Designing a nanobody against a bacterial OmpA-like domain

The target, from a bacterial OmpA-like domain-containing protein: MIHFDFDRAILRPGDVQVLDEKLPILRDNPQLRIRVAGNCDERGSDEYNLALGNRRAITAKQYLVAHGIDASRIEVVSYGKEKPIDPGHNEEAWAKDRNDQFENLSTNVVLR

The starting nanobody: QVQLVESGGGLVQAGGSLRLSCAASGFTSSNLFVWWYRQAPGKEREWVAAIDTVDGSTWYADSVKGRFTISRDNAKNTVYLQMNSLKPEDTAVYYCNVEELLSSGRVRDYWGQGTQVTVSA

Here is the predicted structure of the unmutated complex.
Amino acid sequence: MIHFDFDRAILRPGDVQVLDEKLPILRDNPQLRIRVAGNCDERGSDEYNLALGNRRAITAKQYLVAHGIDASRIEVVSYGKEKPIDPGHNEEAWAKDRNDQFENLSTNVVLR
Amino acid sequence: QVQLVESGGGLVQAGGSLRLSCAASGFTSSNLFVWWYRQAPGKEREWVAAIDTVDGSTWYADSVKGRFTISRDNAKNTVYLQMNSLKPEDTAVYYCNVEELLSSGRVRDYWGQGTQVTVSA
């Protein structure tokens, strides 16, 4: 899971490291497909956050593609503000809710 | 129904220019993210450039930075790849790929048939 600052879809240095750790797994398992689910905190309209969640997911996808992962292996979805990790109304909750989640779509893949 | 048509490929001498087009129709959403890829014979497909058609942000592979420019015409639902200072190693079939953000939050993925670019020495 990676996280974002308020109203941004820019990768932070610590989250770049998270993506870098995924690259050898993806390279070593060429049949592995993943989904990147983009999420937002509660602030703003549903429509605005749907687009922001999409941008967050695409930012992560673009990083992986720029590092040699075929785009067809990476599905994206945006949940906007519909799936908060923490439903609280404070910065601690909102920081958790601004994220991308990574799901394995390839249940039969043997990781190497 | 959704259709993607690439055009603008052809034969050009090294140092020359071409402009590729990706004309899109039949989408129900204006939230499109467009990728250009290329595949040379015997090689894996590689990413070239991308654009967010909503805010105009652009990204480029290192191998094409400074030579290629991606742009959009939202009124025509068309994305362009301007390719300048072409090299023989740019020879490939070029594909556009469109990701459509739906109101449900799902993203649909579409591929064109490709257009051939050949750069002679």

The site covered the target's helical face from L50 to A66, the stretch from I69 to S72, and the strand from V76 to S78. Numbering is sequential along each chain, not an antibody scheme. All structures and binding effects here were computed, not measured. Each trial mutated the current lead, initially the starting nanobody.

1. The first trial combined D52G, S57Y and G105T. Binder D52 had formed a salt bridge with target R55, binder S57 had no stable partner, and binder G105 hydrogen-bonded backbone to backbone with target S78. Given these mutations, the variant was expected to fall far short of the current lead. No reliable pose emerged, perhaps because the salt bridge was lost or branched threonine hindered the backbone pairing.

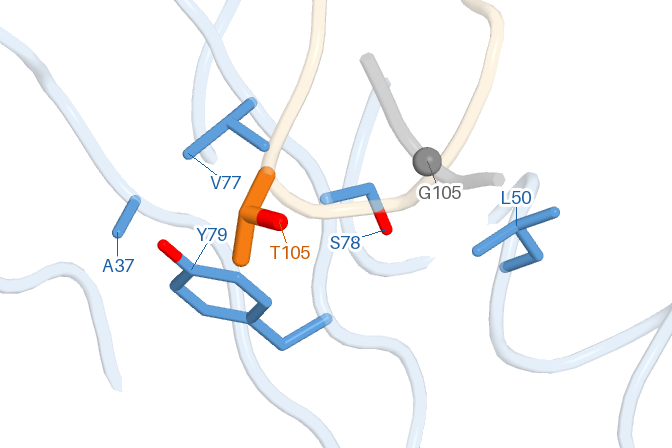
G105T overlaid on the earlier pose, with the old residue gray, the new orange, and target L50, V77 and S78 blue. Only one of the repeated predictions is pictured each time, with dashes for its possible hydrogen bonds; the description keeps to bonds found in a majority of the models.

2. Next came S57N, L101V and S104G. In CDR3, L101 had rested against target L50, A51 and N54, and binder S104 grazed target S78, while binder S57 was unengaged. Per the model, binding moved sharply downward. The complex was left undefined, possibly because valine could not reach the helix as leucine had.

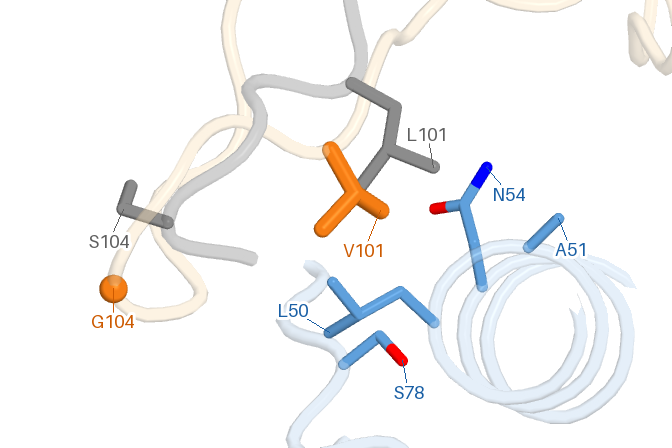
L101V and S104G beside target L50, A51, N54 and S78.

3. D55V, L101K and L102T replaced an aspartate paired with target R55, the leucine lying against the helix, and a leucine brushing target L50. Together they seemed to strongly disfavor the modelled complex. No dependable pose remained. Removing an acid and putting a charge into a packing position could both have hurt.

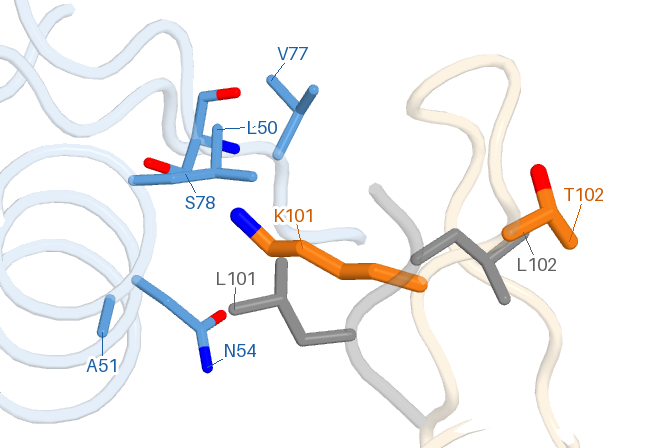
L101K and L102T overlaid on the earlier pose, near target L50, A51 and N54.

4. W59Y, E99D and D109S changed a ring against target Q62, an acid paired with target K61, and a residue without a steady partner. With these introduced, the prediction was tighter binding, and the variant became the current lead. Binder Y59 and D99 kept their predecessors' partners, and S109 stayed free. The smaller ring or shorter acid may have fitted better, but the contacts did not explain the gain.

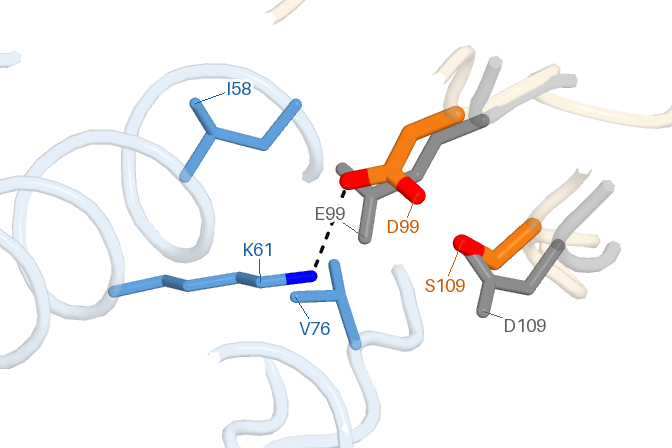
E99D and D109S with target I58, K61 and V76.

5. L101Q, L102R and G105V altered CDR3 residues that had, respectively, packed against target N54, skimmed target L50 and bonded to the backbone of target S78. This variant was predicted to bind far worse. It could not be placed reliably. A polar amide at 101 or a branched residue at 105 may have unsettled the loop.

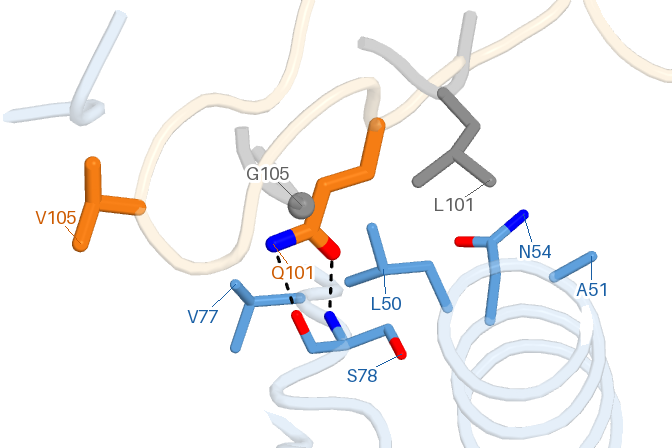
L101Q and G105V near target L50, N54 and S78.

6. D52E and Y59N were both in CDR2, where D52 now only grazed target R55 and the Y59 ring leaned on target Q62. Given this pair, binding was expected to fall well below the current lead's. The pose became uncertain. Asparagine lacked the ring's broad surface, and glutamate may have been too long despite keeping the charge.

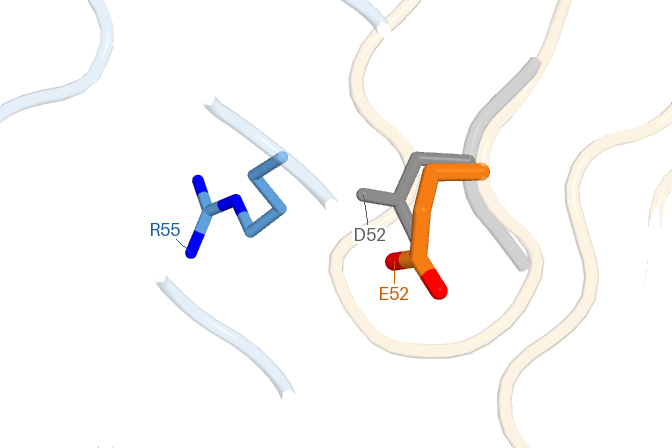
D52E overlaid on the earlier pose, beside target R55.

7. D52N alone turned the acid lightly touching target R55 into a similarly sized amide. Computed binding dropped steeply, and no convincing pose survived. Such a marginal contact hardly explained this, though the negative charge may have attracted the arginine even without a close salt bridge.

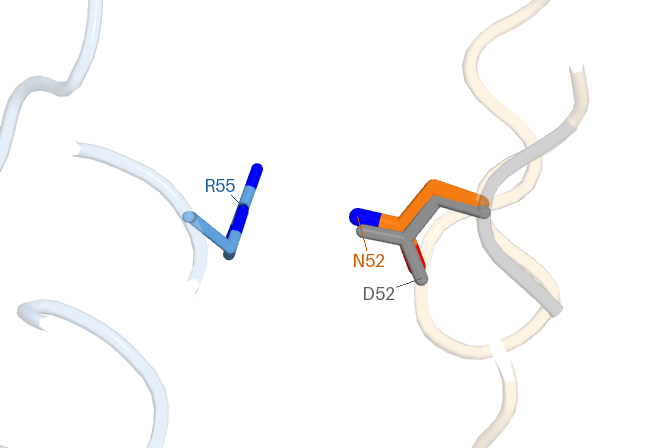
D52N superimposed on the earlier pose, beside target R55.

8. F33Y, V54S and D55G changed a ring against target I58, a valine without lasting contact, and an acid then only skimming target R55. The set appeared to work strongly against the predicted complex, leaving no settled pose. A hydroxyl near hydrophobic target I58, or a looser, less acidic CDR2, might have been responsible.

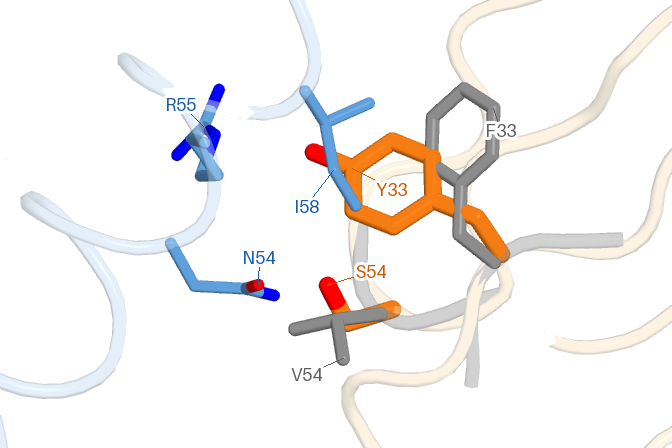
F33Y and V54S overlaid on the earlier pose, with target N54, R55 and I58.

9. Y59N, D99S and G105R replaced the binder's partners for target Q62, K61 and S78. With these in place, the model showed much looser binding. The nanobody adopted a different pose: its N59 hydrogen-bonded to the backbone of target L11, its S99 met target Q62, and its R105 made a backbone hydrogen bond with target K61 and a salt bridge with target E75. These contacts apparently could not substitute for the original arrangement.

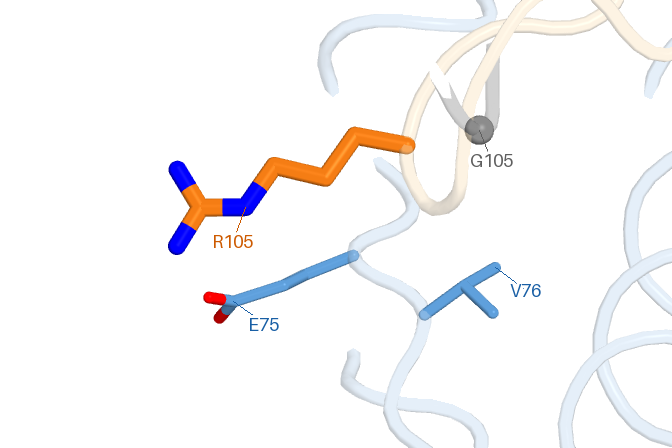
G105R near target E75 and V76, with the old binder laid onto the new pose.

10. D99G, L102H and V107A changed the acid paired with target K61, the leucine brushing target L50, and the valine against target V76. The variant bound much worse in the prediction and had no trustworthy pose. Trimming away both charge and hydrophobic surface was a plausible cause.

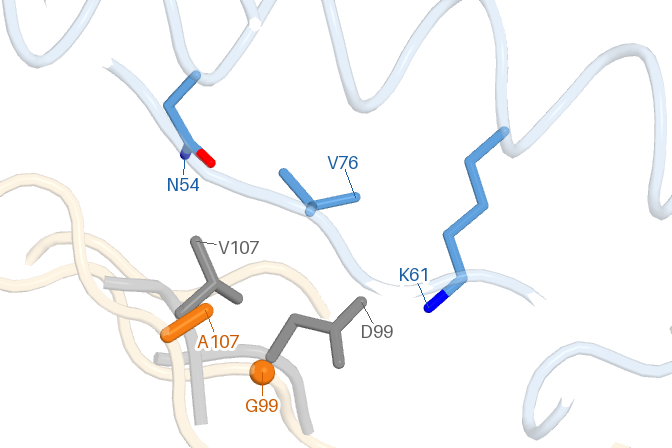
V107A and D99G overlaid on the earlier pose, with target N54, K61 and V76.

11. L101F was a single mutation of the leucine resting on target N54. Given this change, the variant was expected to surpass the current lead, and it took over. Binder F101 retained target N54 and also reached target I58, so the larger, still nonpolar side chain probably covered the helix more fully.

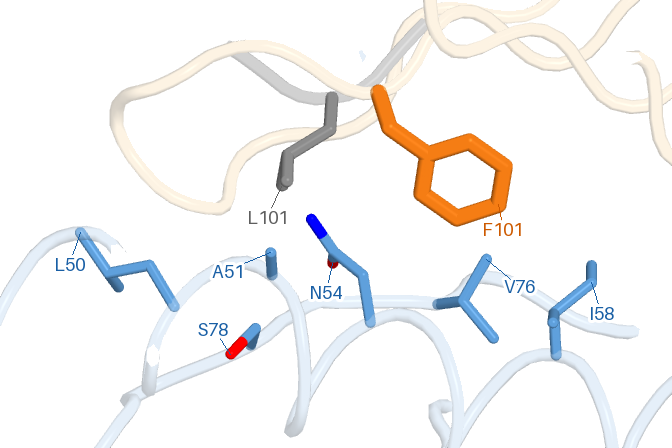
L101F among target L50, A51, N54 and I58.

12. L32I and N97I changed a CDR1 residue with no steady contact and a CDR3 residue just touching target A71. Per the model, binding moved upward, making this the current lead. Neither isoleucine held a stable target contact, but binder W111 now packed against target S72. The benefit may have been indirect, through repositioned neighbors, and neither mutation was tested alone.

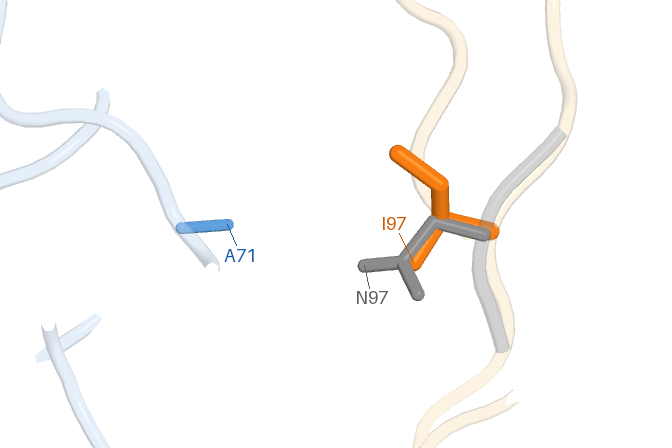
N97I beside target A71.

13. D55G and G105Y replaced an acid that was again salt-bridged to target R55 and the glycine paired with target S78. Relative to the current lead, they seemed to greatly disfavor the computed complex. No clear pose was found. Lost charge or crowding at the strand could each have accounted for it.

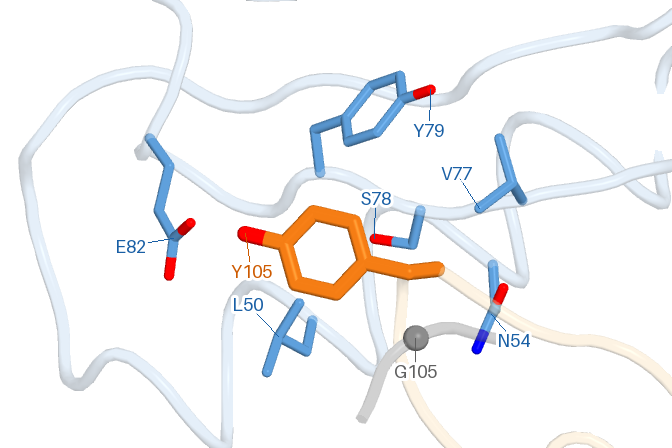
G105Y overlaid on the earlier pose, near target V77, S78 and Y79.

14. S103N, G105D and V107G altered residues that had grazed target L50, paired with target S78 and packed against target V76. Introducing them gave far looser predicted binding, without a well-defined complex. CDR3 plausibly lost its hold on the strand.

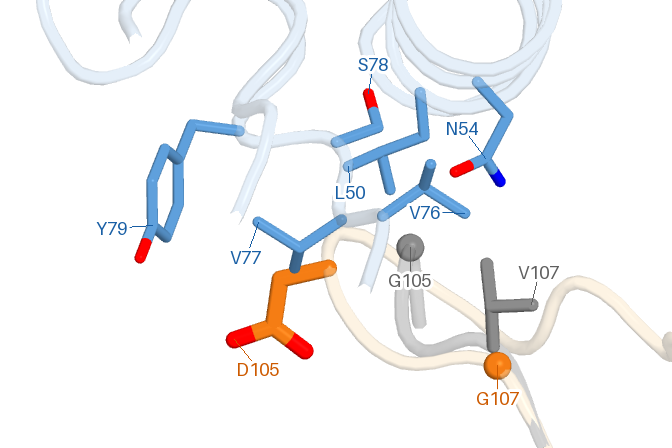
G105D and V107G overlaid on the earlier pose, along target V76, V77 and S78.

15. F33Y and V54G came with the reversion Y59W. Binder F33 had contacted target I58 and Q62, binder V54 now packed against target R55, and binder Y59 lay on target Q62. The variant was modelled as binding far worse. Its Y33 kept only target I58, its G54 scarcely reached target R55, and its W59 retained target Q62. Binder W35 and W47 gained contacts with target I58 and Q62, respectively, which apparently did not offset the packing lost at 33 and 54.

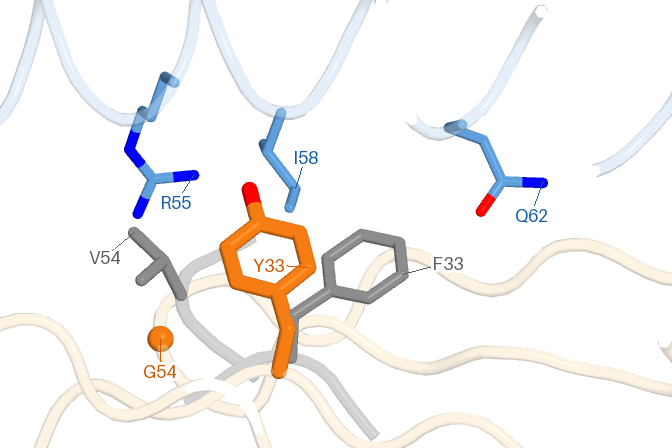
F33Y and V54G with target R55, I58 and Q62.

16. F33I and D99K replaced the ring against target I58 and Q62 and the acid paired with target K61. Given both, the variant was expected to trail the current lead by a wide margin. It lacked a credible pose. Repulsion between the lysines was a likely contributor, as was losing the ring.

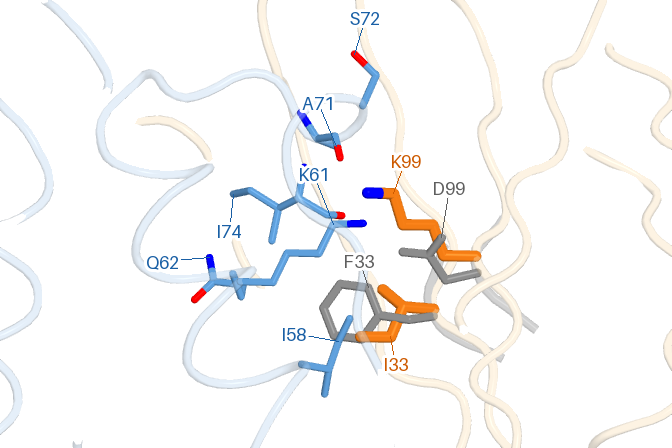
F33I and D99K overlaid on the earlier pose, with target I58, K61 and Q62.

17. W35M and D52E changed the tryptophan spanning target K61, Q62 and V65 and an aspartate once more salt-bridged to target R55. Modelled binding moved far downward, with no secure placement. Flexible methionine may have been a poor substitute for the flat indole, although D52E, also present in trial 6, could have contributed.

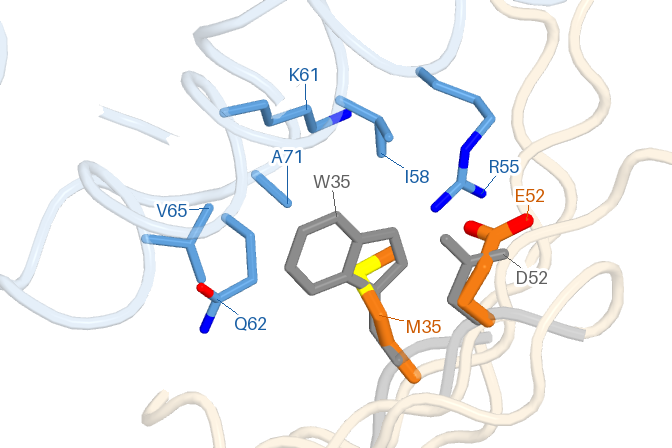
W35M and D52E overlaid on the earlier pose, with target R55, K61, Q62 and V65.

The best design came from trial 12 and carried L32I, W59Y, N97I, E99D, L101F and D109S. It was predicted to bind far better than the start, with a confidently modelled interface.

Its sequence: QVQLVESGGGLVQAGGSLRLSCAASGFTSSNIFVWWYRQAPGKEREWVAAIDTVDGSTYYADSVKGRFTISRDNAKNTVYLQMNSLKPEDTAVYYCIVDEFLSSGRVRSYWGQGTQVTVSA

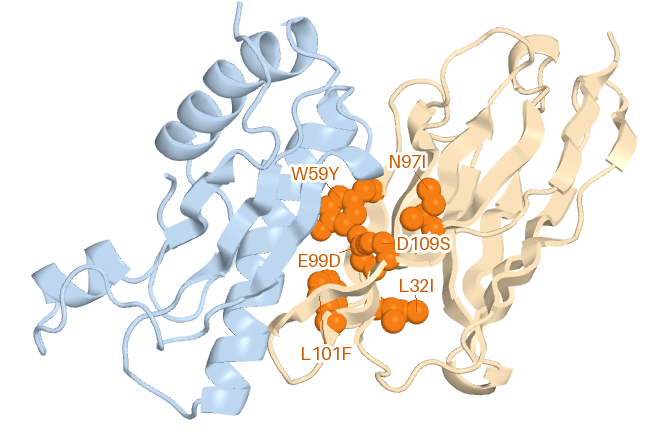
The final complex, with the target pale blue, the binder pale orange, and side chains differing from the start as orange spheres.

Overall, the predictions favored aromatic binder residues over the target helix: F33 on I58 and Q62, W35 on K61, Q62 and V65, Y59 on Q62, and F101 on N54 and I58. L101F was the only gain traced to a single mutation. They also favored binder acids facing the target's basic residues, with D52 and D55 at R55 and D99 at K61. Binder V54 added packing against target R55, while at the strand, binder G105 paired with target S78 and binder V107 covered target V76.

The framework contacts were never mutated, so their preferences remained untested. Binder Y37 packed against target A71 and hydrogen-bonded to its backbone, binder R45 made a salt bridge with target D70 and a hydrogen bond with S72, binder W47 covered target V65 and A66, and binder W111 met target S72.

The predictions argued against neutralizing binder D52. Less directly, because those mutations came in groups, they also argued against lengthening D52, removing the acids at 55 or 99, replacing F33, W35 or G105, shrinking V54 or V107, losing the ring at 59, or putting a small or polar side chain at 101.